The target was a DUF1493 family protein from Serratia.

Target sequence: MDDIDNAVFKLIQEHSPYGDKRPITKETDFRSDLRMIWEDVNDMMGEYFEKFHIEPGEYELVTYFPKQQPLRPILHLFGVAKAEPPPKLTAGMLVESAKAGRWLY

Starting nanobody, numbered sequentially along the chain: QVQLVESGGGLVQPGRSLRLSCAASGYGRRIYYMAWYRQAPGKQRELVASIFSNGSTNYADSVKGRFTISRDNGKNTVYLQMNSLKPEDTAVYYCNVGWGLYWGQGTQVTVSS

Backbone model:
Amino acid sequence: MDDIDNAVFKLIQEHSPYGDKRPITKETDFRSDLRMIWEDVNDMMGEYFEKFHIEPGEYELVTYFPKQQPLRPILHLFGVAKAEPPPKLTAGMLVESAKAGRWLY
Amino acid sequence: QVQLVESGGGLVQPGRSLRLSCAASGYGRRIYYMAWYRQAPGKQRELVASIFSNGSTNYADSVKGRFTISRDNGKNTVYLQMNSLKPEDTAVYYCNVGWGLYWGQGTQVTVSS
């Protein structure tokens, strides 16, 4: 594990609600594995882009934490809306983008 | 409630200058990223300039050397100094906080003789 991997994982650990009780791997998903909410992920990503001097490119938080649709619960009751899960935002994505100096995804 | 208030737009002749301001309030957290975007009629919105809380900046190629972004962290305010304005700079300019999270209502800049 190189210095960039360790530095990114340390930043993630500092924002994780589990602290060091759940180790960070490249597969760690911030929503499902760390149960992070939108606001805390946004703060972590802000610190991440700044600390590692990463060009954000096309990064948008709503890609990974989309806003709720107001009619979705009604459509689900009728079996009409089966929403695809949003893409994962993972520690590996942060590591690779830090190595590249730009958001890759 | 987050509010972004833009000001400083207007009608100017080519070669003149304008200074845009955007004050953010109600955010409640550290604002790591502030940016100016613009949208001309019939075109997609494009990044003009961005600034991180540590002062790091980025500019679109079309404005480098003419525009300067700056911020006052104590006031959560971002500025865009626009020098040597060209007709191609005509657009609505939007303030953005948080990589698309919050947007201002926009301020019109028109460069015409």

All structures and binding effects were computed with a model, not measured.

## Mutant 1: N54Y and W99M

In the starting nanobody, the first template, N54 in CDR2 lay against target E50 and hydrogen-bonded to it through its backbone, while W99 in CDR3 covered target G46, F49, P56 and Y59. Together, N54Y and W99M were predicted to be damaging and were dropped. The mutant could not be placed reliably on the target. Loss of the broad tryptophan ring was a plausible cause, but the swaps were not separated.

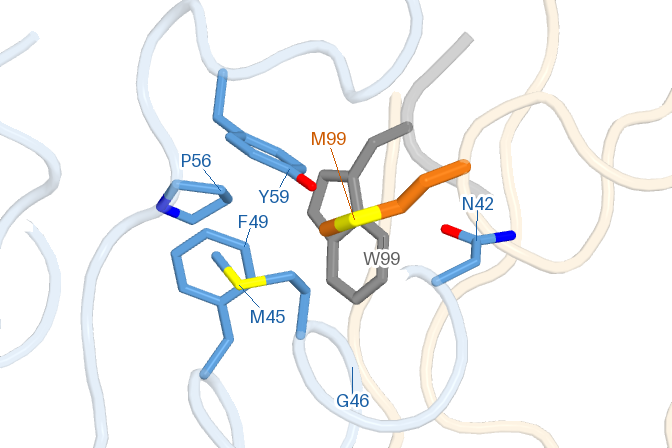
W99M beside target G46, F49, P56 and Y59, with the old side chain in gray, the new one in orange and target residues in blue. Throughout, dashed lines are the polar contacts of just the one model drawn; the description keeps to bonds found in a majority of the models.

## Mutant 2: N54D

N54D put an acid in place of the amide resting on target E50. The swap was predicted to be tolerated, and the template stayed unchanged. D54 kept the packing and backbone hydrogen bond despite lying near a like charge, and binder Y33 gained contact with target P56. Aspartate's similar shape probably preserved the fit.

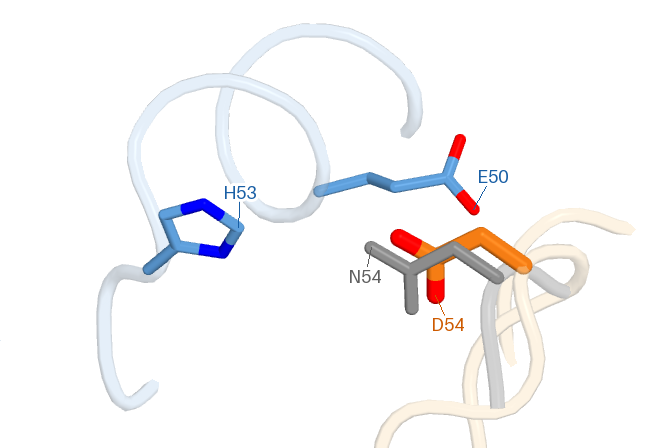
N54D with target E50 and H53.

## Mutant 3: F52M

F52M replaced a CDR2 ring that sat against target F49 and P56. This mutant was predicted to bind better and became the template. M52 leaned on target E50 instead, and binder Y32 extended its packing to target D43. The flexible methionine may have let the nanobody settle more comfortably along the target helix.

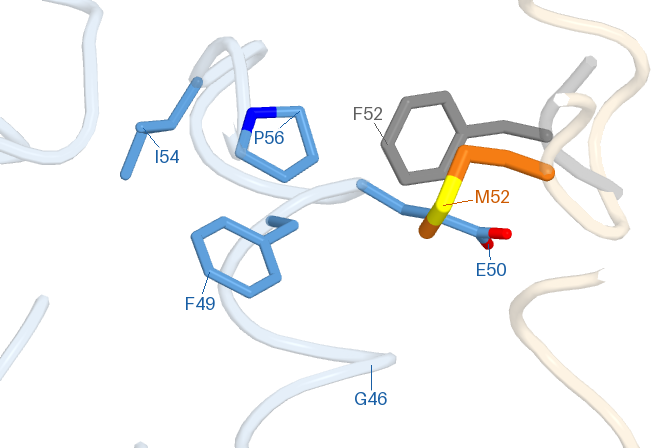
F52M near target F49, E50 and P56.

## Mutant 4: S56R

S56R lengthened a CDR2 residue that had no consistent contact with the target. Predicted binding was essentially unchanged, and the swap was not adopted. R56 reached target H53 and hydrogen-bonded to the backbone of target I54. The cost of ordering a long side chain may have offset these additions.

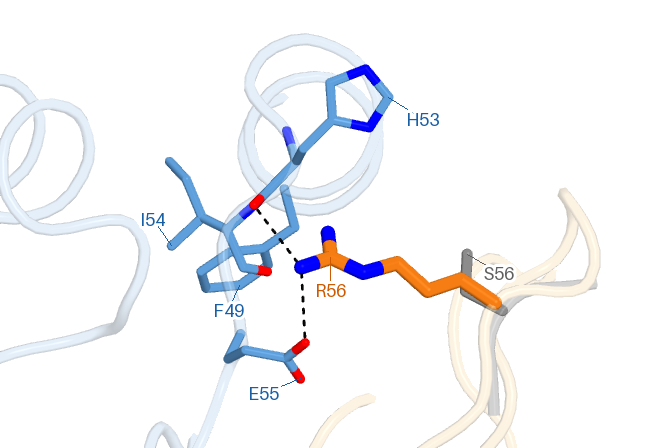
S56R beside target H53 and I54.

## Mutant 5: Y32H

Y32 in CDR1 lay across target D43, G46, E47 and E50, on one face of a helix. Y32H was predicted to be damaging, so tyrosine stayed. Histidine still met target G46 and E47 but no longer reached D43 or E50. Glycine leaves a shallow hollow on a helix that suits a flat ring, and the smaller ring probably covered less of its rim.

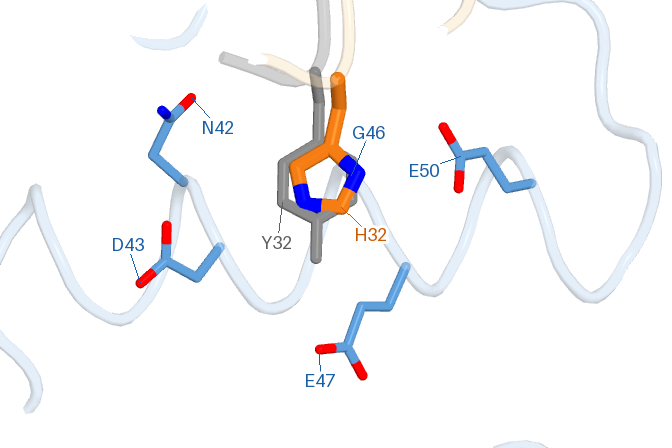
Y32H with target D43, G46, E47 and E50.

## Mutant 6: L101E

L101E introduced a charge into CDR3, where leucine touched target W38 and L61 and its backbone hydrogen-bonded to target K67. The predicted effect was neutral, and the template was retained. E101 kept the packing and hydrogen-bonded to target N42, but the K67 bond disappeared. Binder R29 also lost its bond to the target E39 backbone and its salt bridge with D40. Glutamate's carbon stem apparently stood in for leucine.

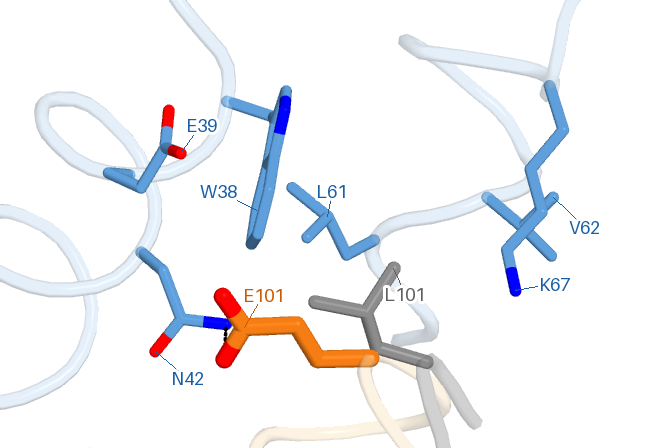
L101E among target W38, N42, L61 and K67.

## Mutant 7: Y32D

Y32D exchanged the ring spanning target D43, G46, E47 and E50 for a short carboxylate. The mutant was predicted to bind far worse and was discarded. No dependable binding arrangement emerged. The swap likely both removed a packing surface and brought negative charge to an already acidic patch.

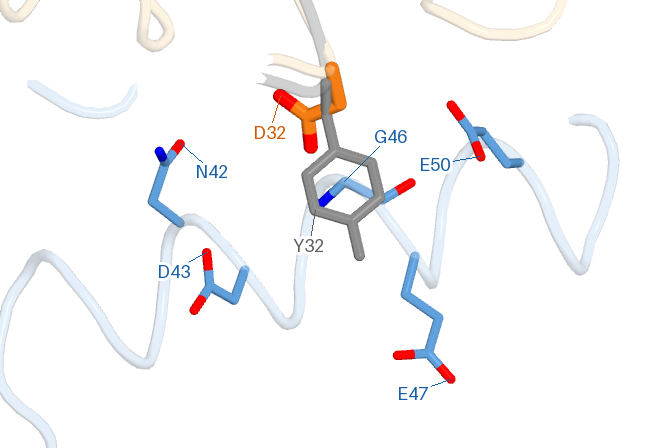
Y32D near target D43, G46, E47 and E50.

## Mutant 8: G98W and Y102K

G98W and Y102K both altered CDR3, where G98 only grazed target N42 and L61, and Y102 rested on target W38. The pair was predicted to be damaging and was not kept. W98 packed against target W38 and N42, but K102 found no lasting partner. In CDR1, Y27 lost its hydrogen bond to target N42, and R30 its salt bridge with target E50. Crowding by tryptophan or removal of the tyrosine could each have been responsible.

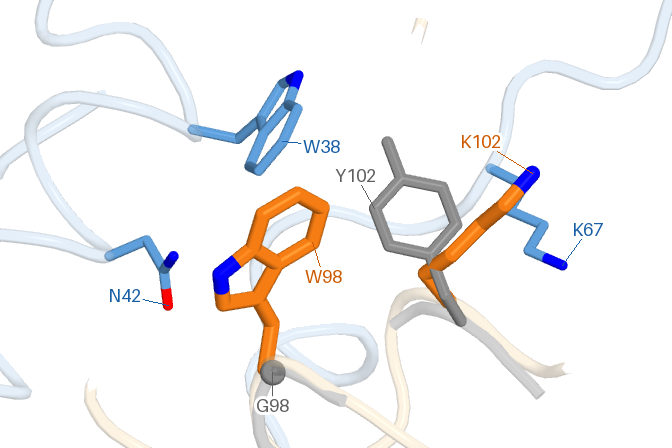
G98W and Y102K with target W38, N42 and K67.

## Mutant 9: Y32Q

Y32Q placed a neutral amide where tyrosine covered target D43, G46, E47 and E50. It was predicted to be severely damaging, and the template stood. The model gave no trustworthy complex. Because glutamine adds no charge, the result suggested that losing the ring was costly even without repulsion.

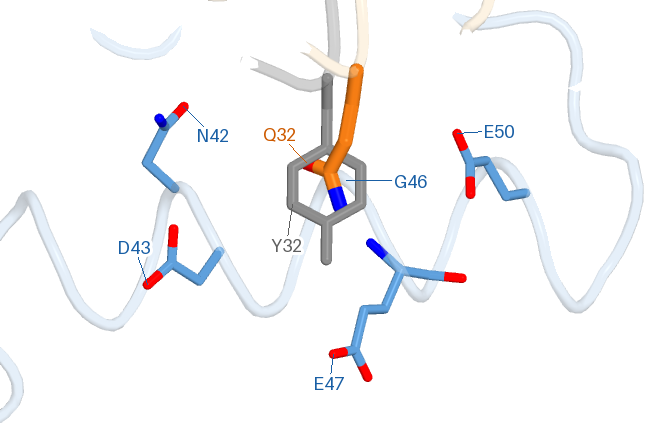
Y32Q beside target D43, G46, E47 and E50.

## Mutant 10: Y32R

Y32R brought a positive charge to the position that contacted target G46 and the acidic D43, E47 and E50. Much worse binding was predicted, and the swap was rejected. The nanobody's placement was again uncertain. Complementary charge apparently could not replace the fit of an aromatic ring against this helix.

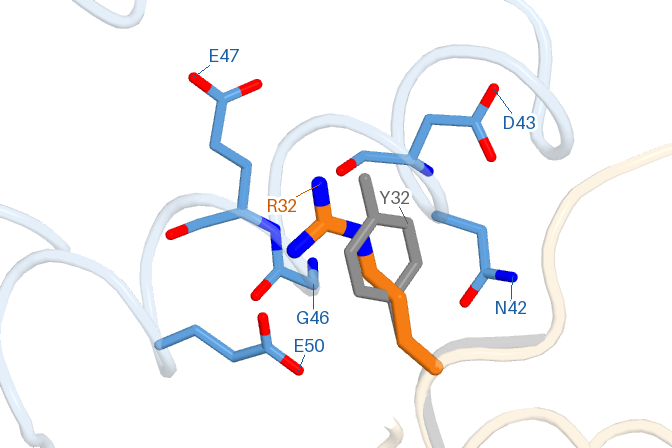
Y32R, laid onto the template's pose, with target D43, G46, E47 and E50.

## Mutant 11: G98Q

G98Q added a side chain to the CDR3 glycine that skimmed target N42 and L61. The swap was predicted to be advantageous and joined F52M in the template. Q98 only brushed target N42, and binder W99 lost a backbone-to-backbone hydrogen bond with target L61, so the contacts did not explain the gain. Replacing glycine may have changed the loop's shape or flexibility.

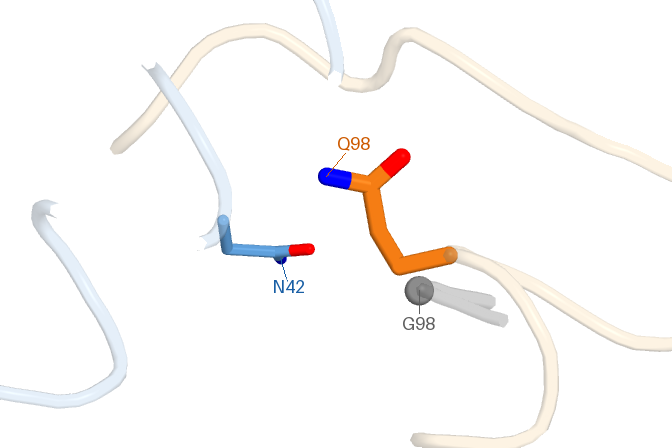
G98Q next to target N42.

## Mutant 12: Y32D

Y32D was repeated on the template carrying Q98, in which tyrosine still lay over target D43, G46, E47 and E50. Once more it was predicted to be strongly damaging and was discarded. No reliable bound position was found, suggesting that the altered CDR3 had not eased the dependence on this ring.

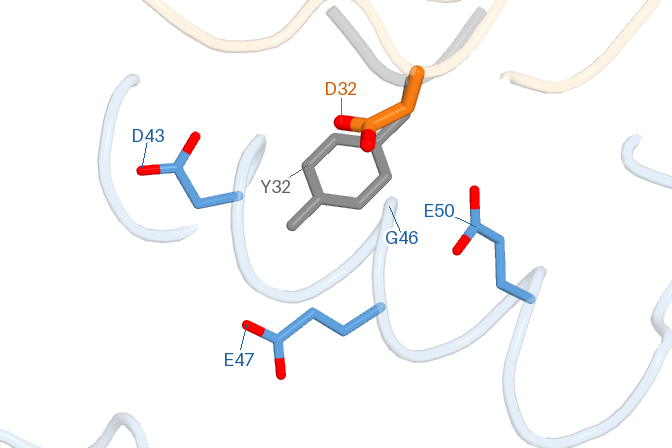
Y32D in the Q98 background, with target D43, G46, E47 and E50.

## Mutant 13: R29H

R29H replaced a CDR1 arginine that lay along target E39, hydrogen-bonded to its backbone and formed salt bridges with target D40 and D43. The mutant was predicted to bind far worse, so arginine was retained. H29 still touched E39 and hydrogen-bonded to D43, and binder Q98 gained a hydrogen bond to target N42, but the salt bridges and the E39 backbone bond were gone. Shorter and mostly uncharged, histidine was probably a poor match for this acidic cluster.

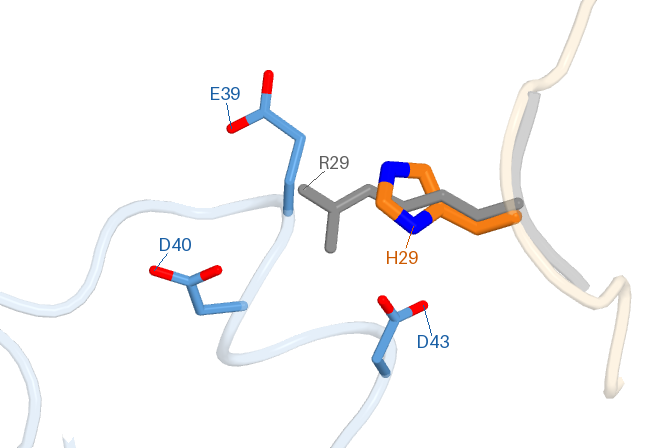
R29H with target E39, D40 and D43.

## Mutant 14: W99Y

W99Y reduced the size of the aromatic group covering target G46, F49, P56 and Y59. Worse binding was predicted, and the template kept tryptophan. Y99 held on to F49, P56 and Y59 but lost G46. Its backbone hydrogen-bonded to that of target L61, and binder Y33 met target P56, without making up the difference. The larger indole seemed better able to span the helix and the neighbouring loop.

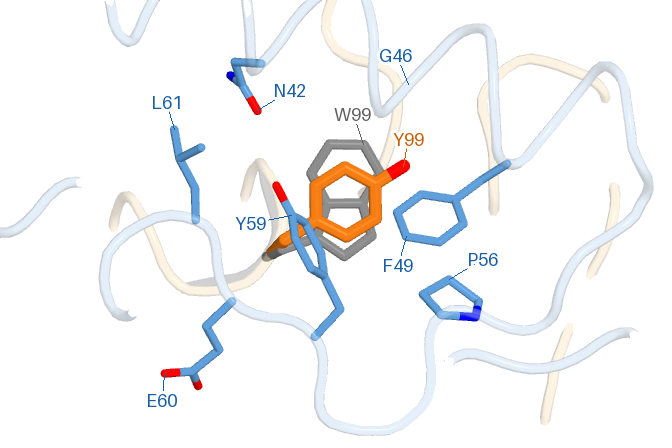
W99Y among target G46, F49, P56, Y59 and L61.

## Mutant 15: R30K and S56R

R30K changed a CDR1 residue that formed a salt bridge with target E50, while S56R changed a serine with no regular target partner. The combination was predicted to be advantageous, and both swaps entered the template. K30 made only glancing contact with target D43 and E50. R56 lay against target H53 and hydrogen-bonded to the backbones of target F49 and I54, while binder Y33 picked up target P56.

Arginine suits the exposed carbonyls near a helix end, which may have helped. However, S56R alone had been neutral on an earlier template and R30K was never tried alone, so neither could be given the credit.

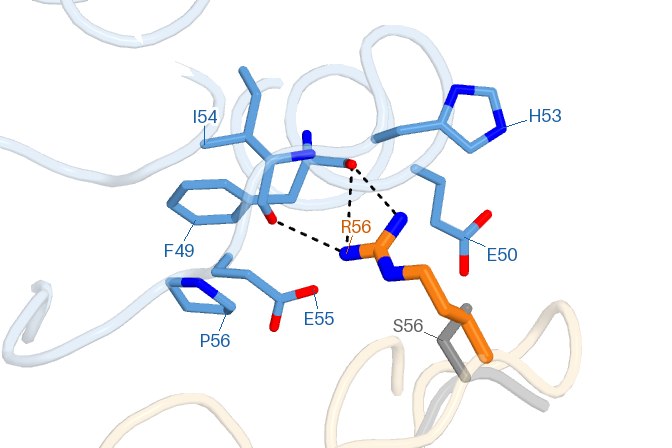
S56R near target F49, H53 and I54.

## Mutant 16: N54D

N54D was revisited on the updated template, where N54 still rested on target E50 and bonded to it through its backbone. This time the swap was predicted to be damaging, and it was left out. D54 stayed against the like-charged E50 but lacked the hydrogen bond. Binder M52 lost its packing on E50 and binder S53 its backbone bond to it, although K30 gained a salt bridge there. Repulsion probably unsettled CDR2, and the contrast with mutant 2 suggested that its cost depended on the surrounding sequence.

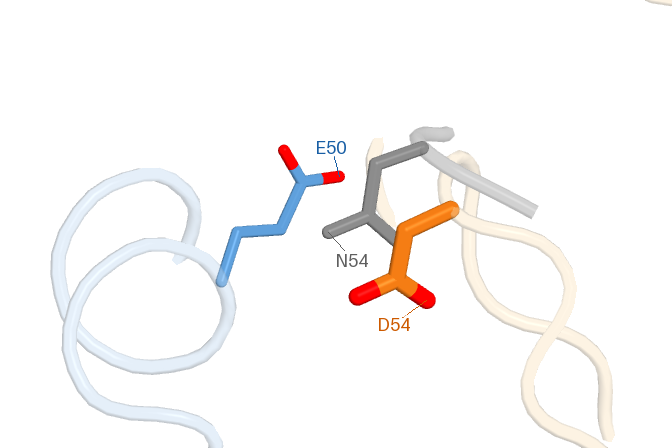
N54D beside target E50.

## Mutant 17: Y32K and N54E

Y32K replaced the ring over target D43, G46, E47 and E50, and N54E replaced the asparagine held against target E50. The double mutant was predicted to bind much worse and was rejected. K32 touched only target G46, while E54 lost the asparagine's contacts and brought its negative charge near E50. Binder S53 also lost its backbone bond to E50. Both swaps plausibly contributed, although their shares could not be assigned.

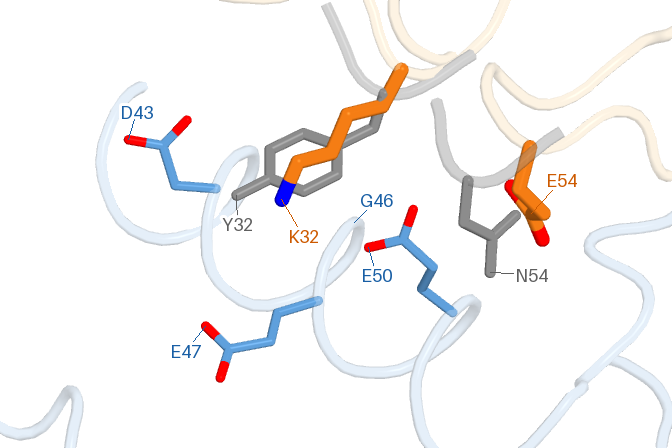
Y32K and N54E with target D43, G46, E47 and E50.

## Mutant 18: L101A

L101A trimmed the CDR3 leucine that leaned on target W38. It was predicted to be tolerated but did not displace the template. A101 made only faint contact with target W38, N42 and L61. Binder Y102 now packed against W38, and W99 formed a backbone bond with L61, whereas Y33 lost target P56 and R56 lost its bond to target F49. Together with L101E, this suggested that leucine was dispensable here.

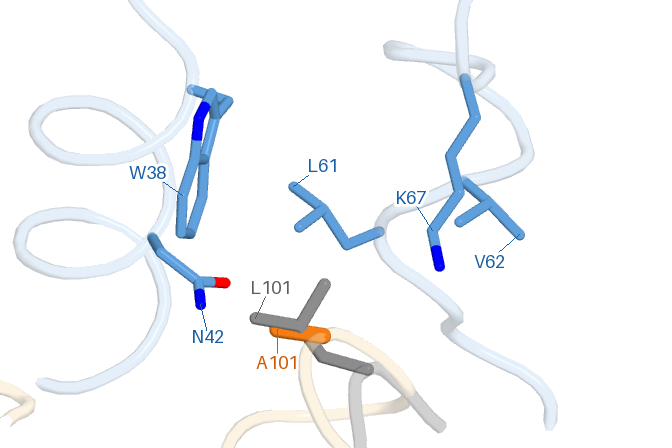
L101A near target W38, N42 and L61.

## The final design

The best design was mutant 15, carrying R30K, F52M, S56R and G98Q. It was predicted to bind far better than the starting nanobody, although its interface was modelled with only moderate confidence.

Final sequence: QVQLVESGGGLVQPGRSLRLSCAASGYGRKIYYMAWYRQAPGKQRELVASIMSNGRTNYADSVKGRFTISRDNGKNTVYLQMNSLKPEDTAVYYCNVQWGLYWGQGTQVTVSS

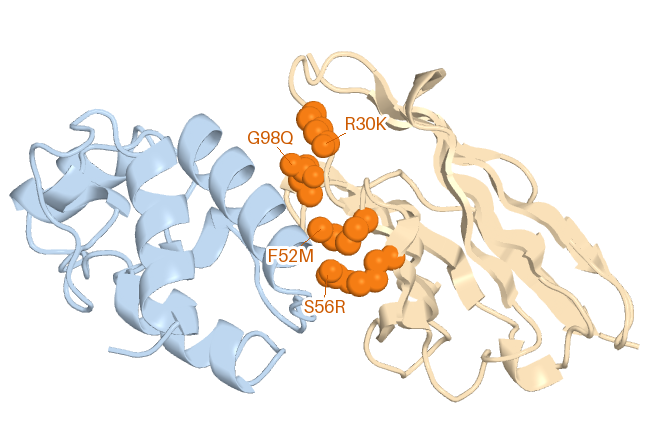
The final complex, with the target in pale blue, the nanobody in pale orange and side chains that differ from the start as orange spheres.

## What the predictions favored

The predictions favored a binder that laid large aromatic rings on this acidic target and supplied positive charge at particular sites. Binder position 32 was best as tyrosine, spanning target D43, G46, E47 and E50. Position 99 preferred tryptophan for the patch of target G46, F49, P56 and Y59, and position 29 preferred arginine for target D40 and D43.

Around target E50, the favored CDR2 combined a flexible M52 with the neutral, hydrogen-bonding S53 and N54. Binder R56 reached the target backbone just beyond, but was advantageous only in the design that also carried K30 and Q98. Glutamine was preferred to glycine at 98 for reasons that remained unclear, and position 101 accepted small or acidic side chains.

The swaps to avoid were non-aromatic residues at 32, even positively charged ones, smaller rings at 32 or 99, and histidine at 29. An acid at 54, beside target E50, was at best tolerated.